# Design review: a minibinder for thioredoxin

Target, thioredoxin: MPSPIQVTDFSFEKEVVNSEKLVLVDFWAPWCGPCRMISPVIDELAQEYVEQVKIVKINTDENPSISAEYGIRSIPTLMLFKDGKRVDTVIGAVPKSTLTNALKKYL

Starting binder: SDAGLSPEEKKAKRIERLKISIKRLKRIQKRNRGQIREVKEKIKNGDGSLEKNLKREKKLKEHLKMFKALKKEVEEELKALL

Co-folded model of the target and the binder:
Amino acid sequence: MPSPIQVTDFSFEKEVVNSEKLVLVDFWAPWCGPCRMISPVIDELAQEYVEQVKIVKINTDENPSISAEYGIRSIPTLMLFKDGKRVDTVIGAVPKSTLTNALKKYL
Amino acid sequence: SDAGLSPEEKKAKRIERLKISIKRLKRIQKRNRGQIREVKEKIKNGDGSLEKNLKREKKLKEHLKMFKALKKEVEEELKALL
């Protein structure tokens, strides 16, 4: 069963920047209630889009370098990467349809 | 998806992604070096907790070493493709 990949400051290059697939990045932290609320939606998307989208999660408490690089100011923040570049950002614990619509723009 | 691309097109996209990685890793290293300078100044001036600042300095130096190694790896991969 496909599930989101946990990435770090040091695996982000391999897992996100160098991905051939569209990547959805979930910036989260353990203390973040809304992050936990969206987690089941992220799990659903990982299964539904397994062939088209790579879904990763990065813990902002443990991985400050990537968080600083992309200017993360609140969590959850969800970013879409294509061809090594950030192409979209969705802030907050949004409905699944908001994320699905965002994904479809770049598929 | 790269499924419909020629080998040359896939190679070109990979080269571009590696170039993006190198630029990003340069920015991260520059930021890390600045953060190391800041924490060293705090230690010198006695600002904040010495124990926390020493731990932060050590962590930042370890991160810098790892980002340098990663950039070298990416540069070698790019060189092999060019």

Every effect on binding described here rests on computed structures and a computed assessment of the interface, not on experiment.

## Helix 1 and the N-terminal loop

E16A was predicted to be neutral. Neither glutamate nor alanine at this position on the binder's first helix held a steady target contact, although binder R24 stopped packing against target F12. The starting design remained the incumbent.

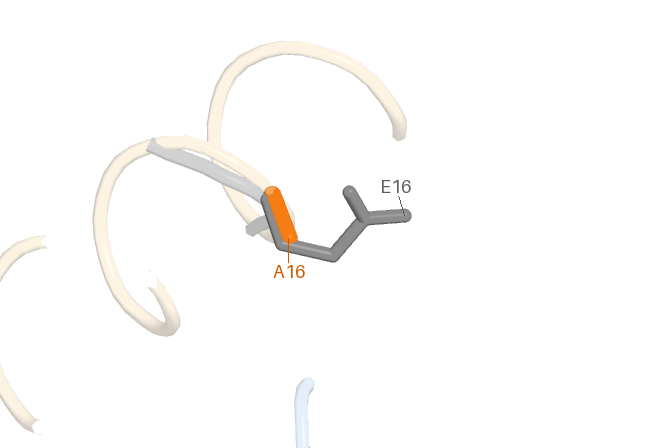
E16A, with no target residue near enough to draw; close-ups show old side chains in gray, new ones in orange and target residues in blue. Throughout, dashed lines are the polar contacts of just the one model drawn; the discussion ignores those that don't recur across predictions.

D2E also had a neutral predicted effect and was not kept. In the binder's N-terminal loop, either acid lay against target E20, so the extra methylene left the pairing of like charges unresolved.

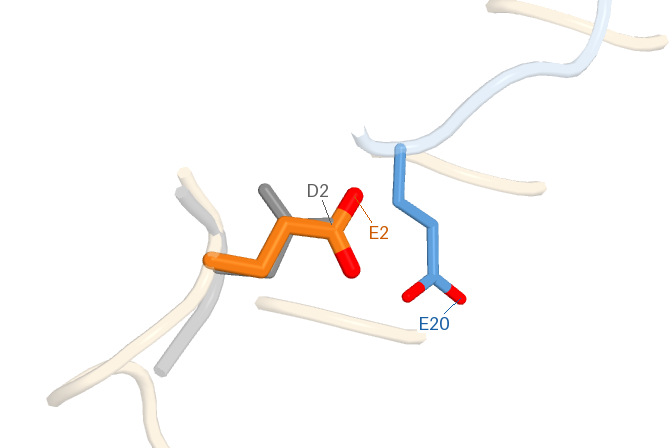
D2E beside target E20.

## The faces toward target E13 and E69

R31E+L70K was predicted to be strongly deleterious. On helix 1, binder R31 had packed against target A68 and formed a salt bridge with E69; on helix 2, binder L70 had touched target E13. The variant could not be placed with confidence. A glutamate facing E69 would plausibly turn attraction into repulsion, but neither change was tested alone.

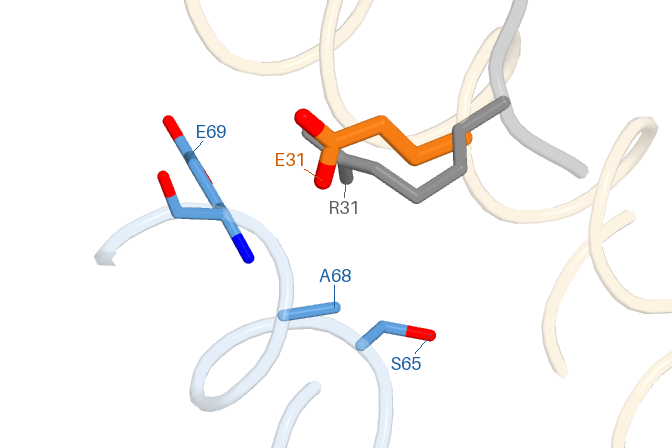
R31E with target S65, A68 and E69.

For S21R+L70Y, the prediction was again strongly deleterious. Binder S21 on helix 1 had hydrogen-bonded to target E13, the residue that binder L70 also met. Both replacements were bulkier and may have crowded this spot, though with no reliable pose that remained an inference.

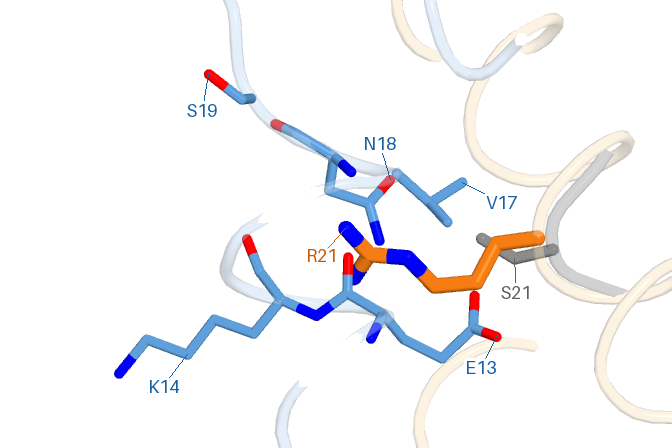
S21R, overlaid on the earlier design's pose, with target E13, K14, V17, N18 and S19.

R24K was predicted to be beneficial and became the incumbent. The helix 1 arginine had contacted target F12, E13, E69 and Y70, with a salt bridge to E13, whereas the lysine packed only against Y70. Its neighbours gained contacts: binder R17 with target S19, binder I20 with target V17, and binder S21 through a hydrogen bond to target N18. The slimmer side chain may have let the helix settle more closely while preserving its positive charge.

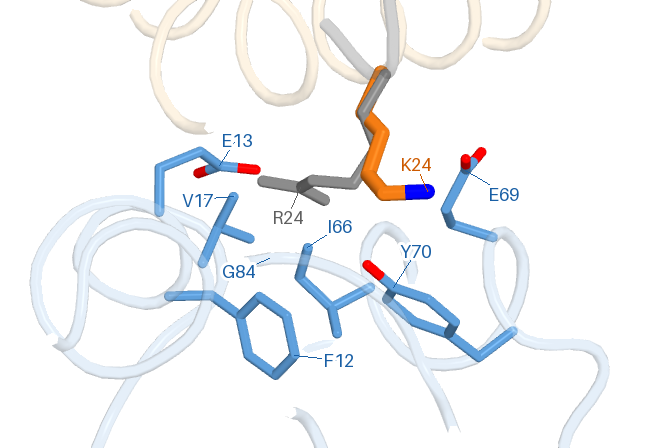
R24K among target F12, E13, V17, I66, E69, Y70 and G84.

## The edge near target E20 and D83

R17Q had a strongly deleterious predicted effect. Binder R17, on helix 1, had lain against target N18, S19 and D83, and the glutamine variant had no dependable pose. Arginine's reach and its charge near the acidic D83 may both have mattered, even without a salt bridge.

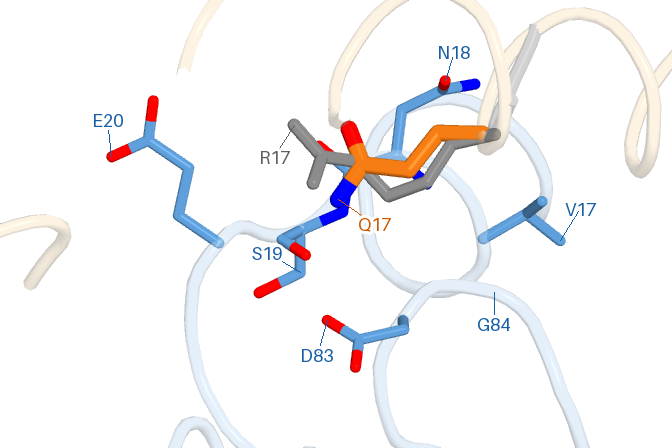
R17Q, overlaid on the earlier design's pose, with target V17, N18, S19, E20, D83 and G84.

D2E+E76K came out as beneficial in the prediction, and both changes entered the incumbent. Binder E2 packed against target E20, a contact D2 no longer made, though the like charges remained close. Position 76 on helix 2 had no steady target contact before or after. D2E alone had been neutral on the starting design, hinting that added positive charge helped against this acidic surface, but E76K was never isolated.

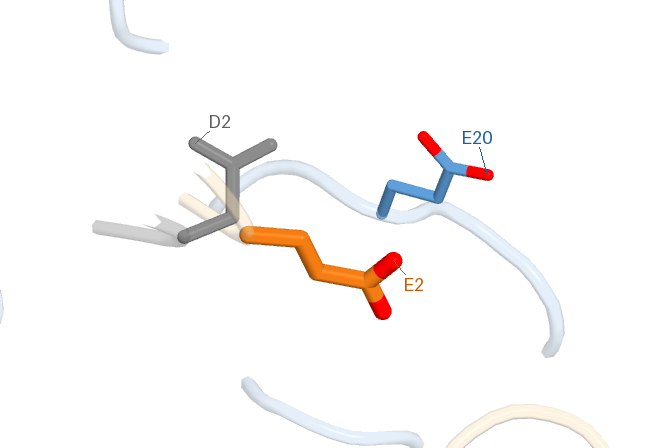
D2E next to target E20.

## Around target E69 and F10

I28V+R31N was predicted to be strongly deleterious. Both original helix 1 residues had packed against target E69, and R31 had also touched A68 and made a salt bridge to E69. No confident placement emerged. Shorter side chains and the loss of charge probably weakened this patch, although the two changes could not be separated.

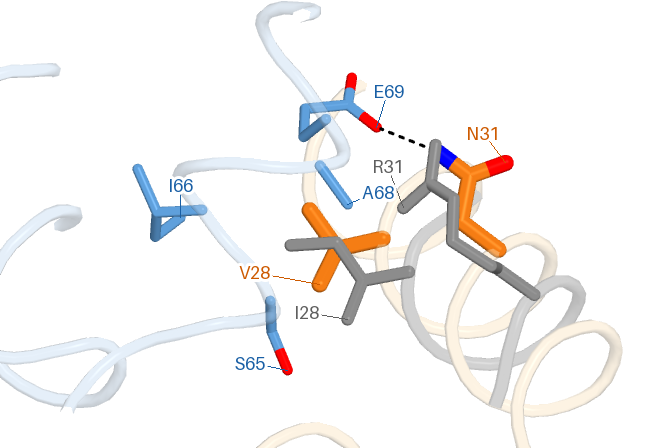
I28V+R31N facing target S65, I66, A68 and E69.

The prediction for M66K was beneficial, making it the new incumbent. On binder helix 2, lysine packed against target F10 just as methionine had, while binder R17 lost its contact with target S19. These contacts did not explain the gain. Lysine's hydrocarbon stem may have served against the ring while its charge suited the acidic target.

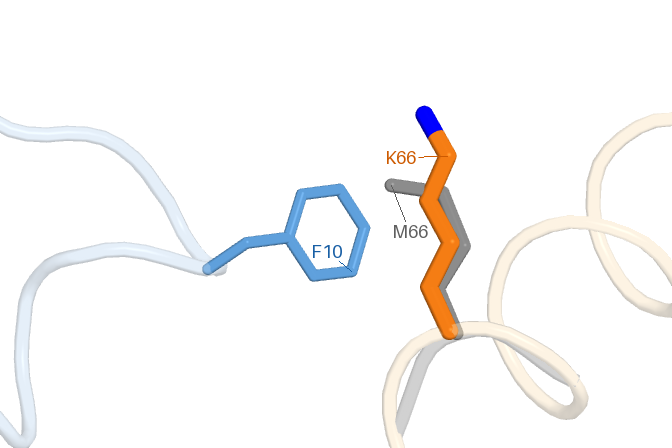
M66K against target F10.

## The binder's periphery

Q29E was neutral by prediction and was not adopted. This helix 1 position made no steady target contact with either the amide or the acid.

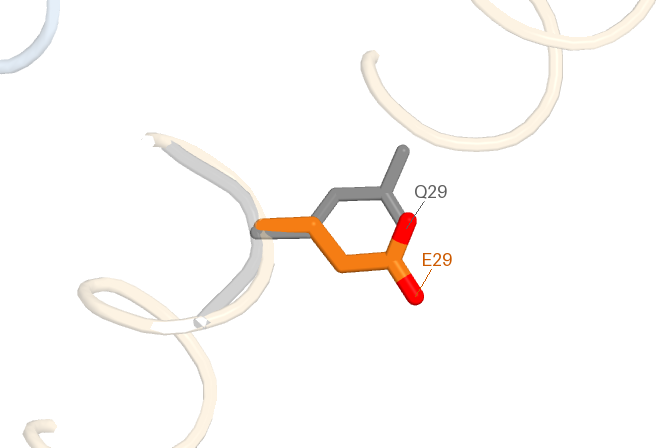
Q29E, with no target residue close enough to draw.

E16A, tried again on the updated incumbent, was once more predicted to be neutral. Both side chains still lacked a lasting target contact, and glutamate stayed.

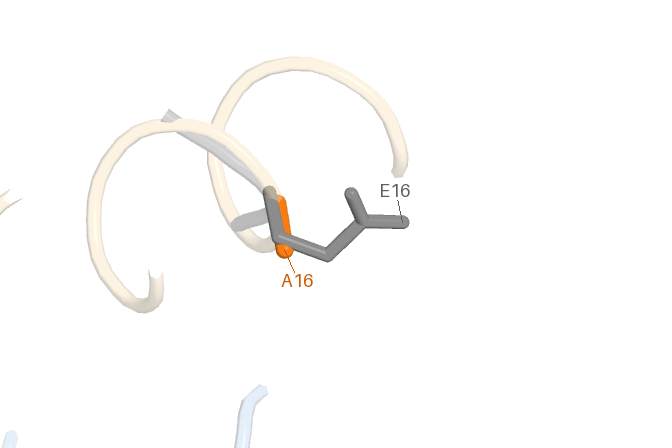
E16A, with no target residue within drawing range.

K59T likewise had a neutral predicted effect, leaving the incumbent unchanged. Neither residue at this helix 2 position engaged the target steadily. Binder K24 lost a hydrogen bond it had by then formed with target Y70, at no apparent cost. Evidently not every positive charge on the binder counted.

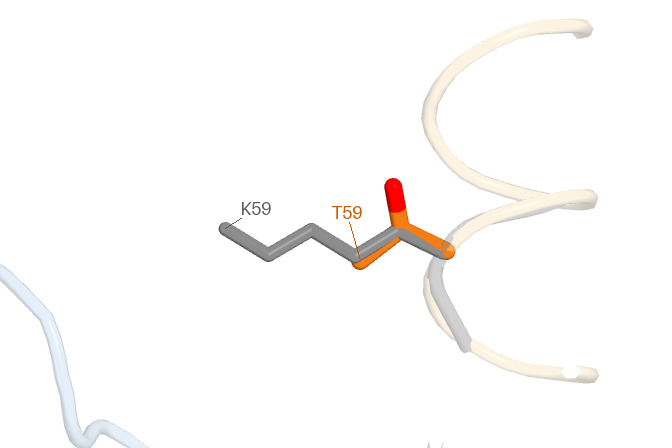
K59T, with no target residue nearby to draw.

## Packing along both helices

F67W+L70Y was predicted to be strongly deleterious. On helix 2, binder F67 had packed against target D9, F10 and S65, and binder L70 now rested on F10. The variant yielded no trustworthy pose, perhaps because the larger rings did not fit around F10. Every design that replaced L70 fared badly, but each carried a second change.

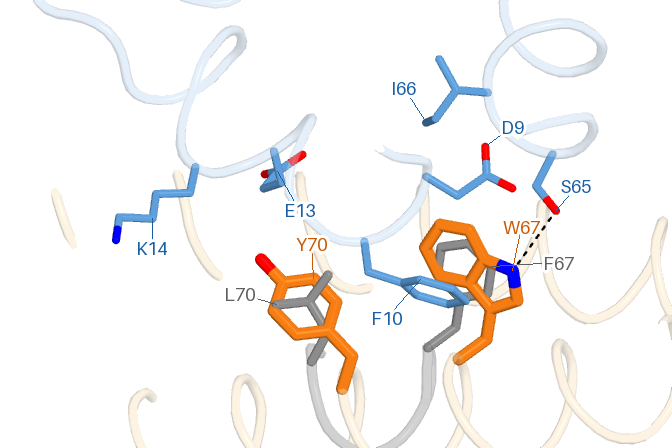
F67W+L70Y with target D9, F10, E13, K14, S65 and I66.

L25K proved strongly deleterious in the prediction. On helix 1, leucine's packing against target E13 gave way to a lysine salt bridge. Binder K59 also gained a salt bridge with target E62, and binder H63 packed against and hydrogen-bonded to target D9. However, binder E2, K13 and R17 lost their respective contacts with target E20, D83 and N18. The binder appeared to have shifted, and the new polar contacts did not compensate.

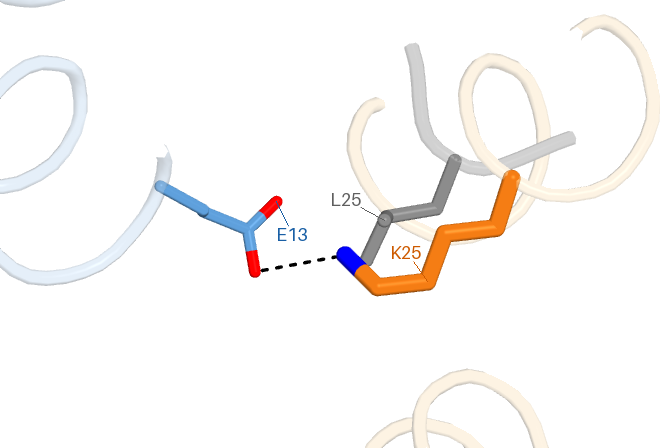
L25K beside target E13.

For E2K+R17H, the predicted effect was strongly deleterious. Binder E2 had sat against target E20, and binder R17 against target N18 and D83; the variant's position was uncertain. Lysine should in principle have relieved the repulsion with E20. Histidine, like the earlier glutamine, is shorter than arginine and largely uncharged, making R17H the likelier cause, though this was not isolated.

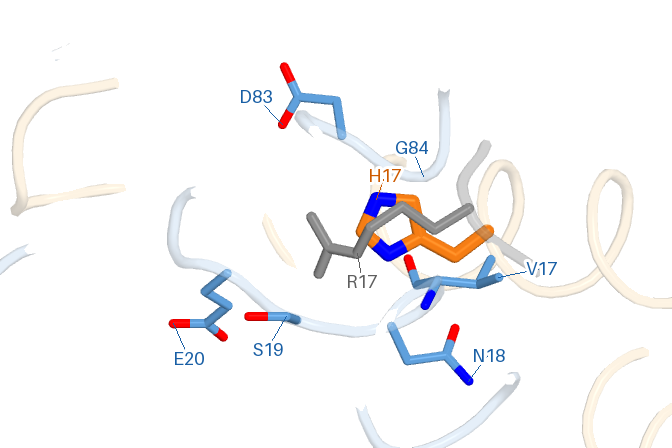
R17H with target V17, N18, S19, E20, D83 and G84.

I28V+F67N was also predicted to be strongly deleterious. It trimmed binder I28, which had packed against target E69, and put a small polar amide in place of the ring that had met target D9, F10 and S65. No reliable pose was found. Lost nonpolar packing was a plausible cause, without either change being singled out.

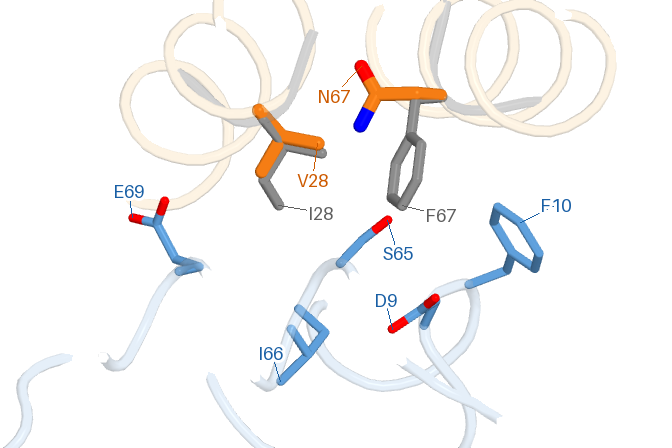
I28V+F67N, overlaid on the earlier design's pose, with target D9, F10, S65, I66 and E69.

The single change I20N had a strongly deleterious predicted effect. Binder I20 on helix 1 had packed against target V17, G84 and K85, whereas asparagine held no steady contact. Binder E2 lost target E20, and binder R17 and S21 both lost target N18. Binder K24 gained a salt bridge to target E13 and packing against E69, which did not make up for this. Isoleucine seemed to act as a hydrophobic anchor for this end of the helix.

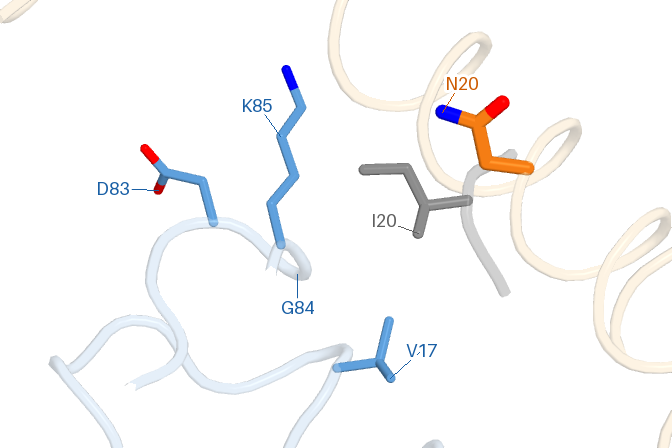
I20N facing target V17, D83, G84 and K85.

## What thioredoxin wants from a binder

The best design combined D2E+R24K+M66K+E76K. Its interface was modelled with confidence, and its predicted binding was far better than the starting design's.

Final binder: SEAGLSPEEKKAKRIERLKISIKKLKRIQKRNRGQIREVKEKIKNGDGSLEKNLKREKKLKEHLKKFKALKKEVEKELKALL

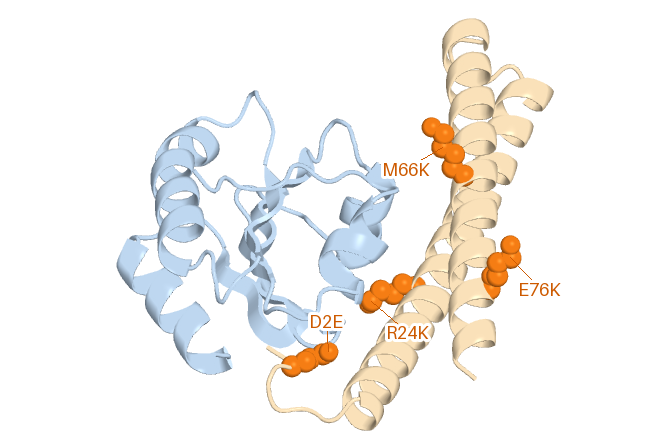
The final complex, with the target in pale blue, the binder in pale orange and side chains that differ from the start as orange spheres.

On binder helix 1, the predictions favored hydrophobic I20 against target V17, G84 and K85, arginine at 17 beside target N18 and D83, and leucine at 25 against target E13. At 24 they preferred lysine to arginine, resting on target Y70. Single changes supported each of these preferences.

The evidence was less direct for small, polar S21 near target E13 and N18, and for I28 and positively charged R31 at target E69, since these were changed only in pairs. Binder K13 and R27 formed salt bridges with target D83 and E69 but went untested. On helix 2, binder H63, K66, F67 and L70 surrounded target F10. Lysine was favored over methionine at 66, and paired changes argued for leaving F67 and L70 alone. Binder positions 16, 29 and 59 tolerated the replacements tried.

Overall, the predictions favored snug nonpolar packing bordered by positive charge. They argued against shortening and neutralizing R17, putting polar residues at 20 or 25, and, more tentatively, adding bulk at 21, 67 and 70. A new salt bridge was not worth having when it came at the expense of established packing.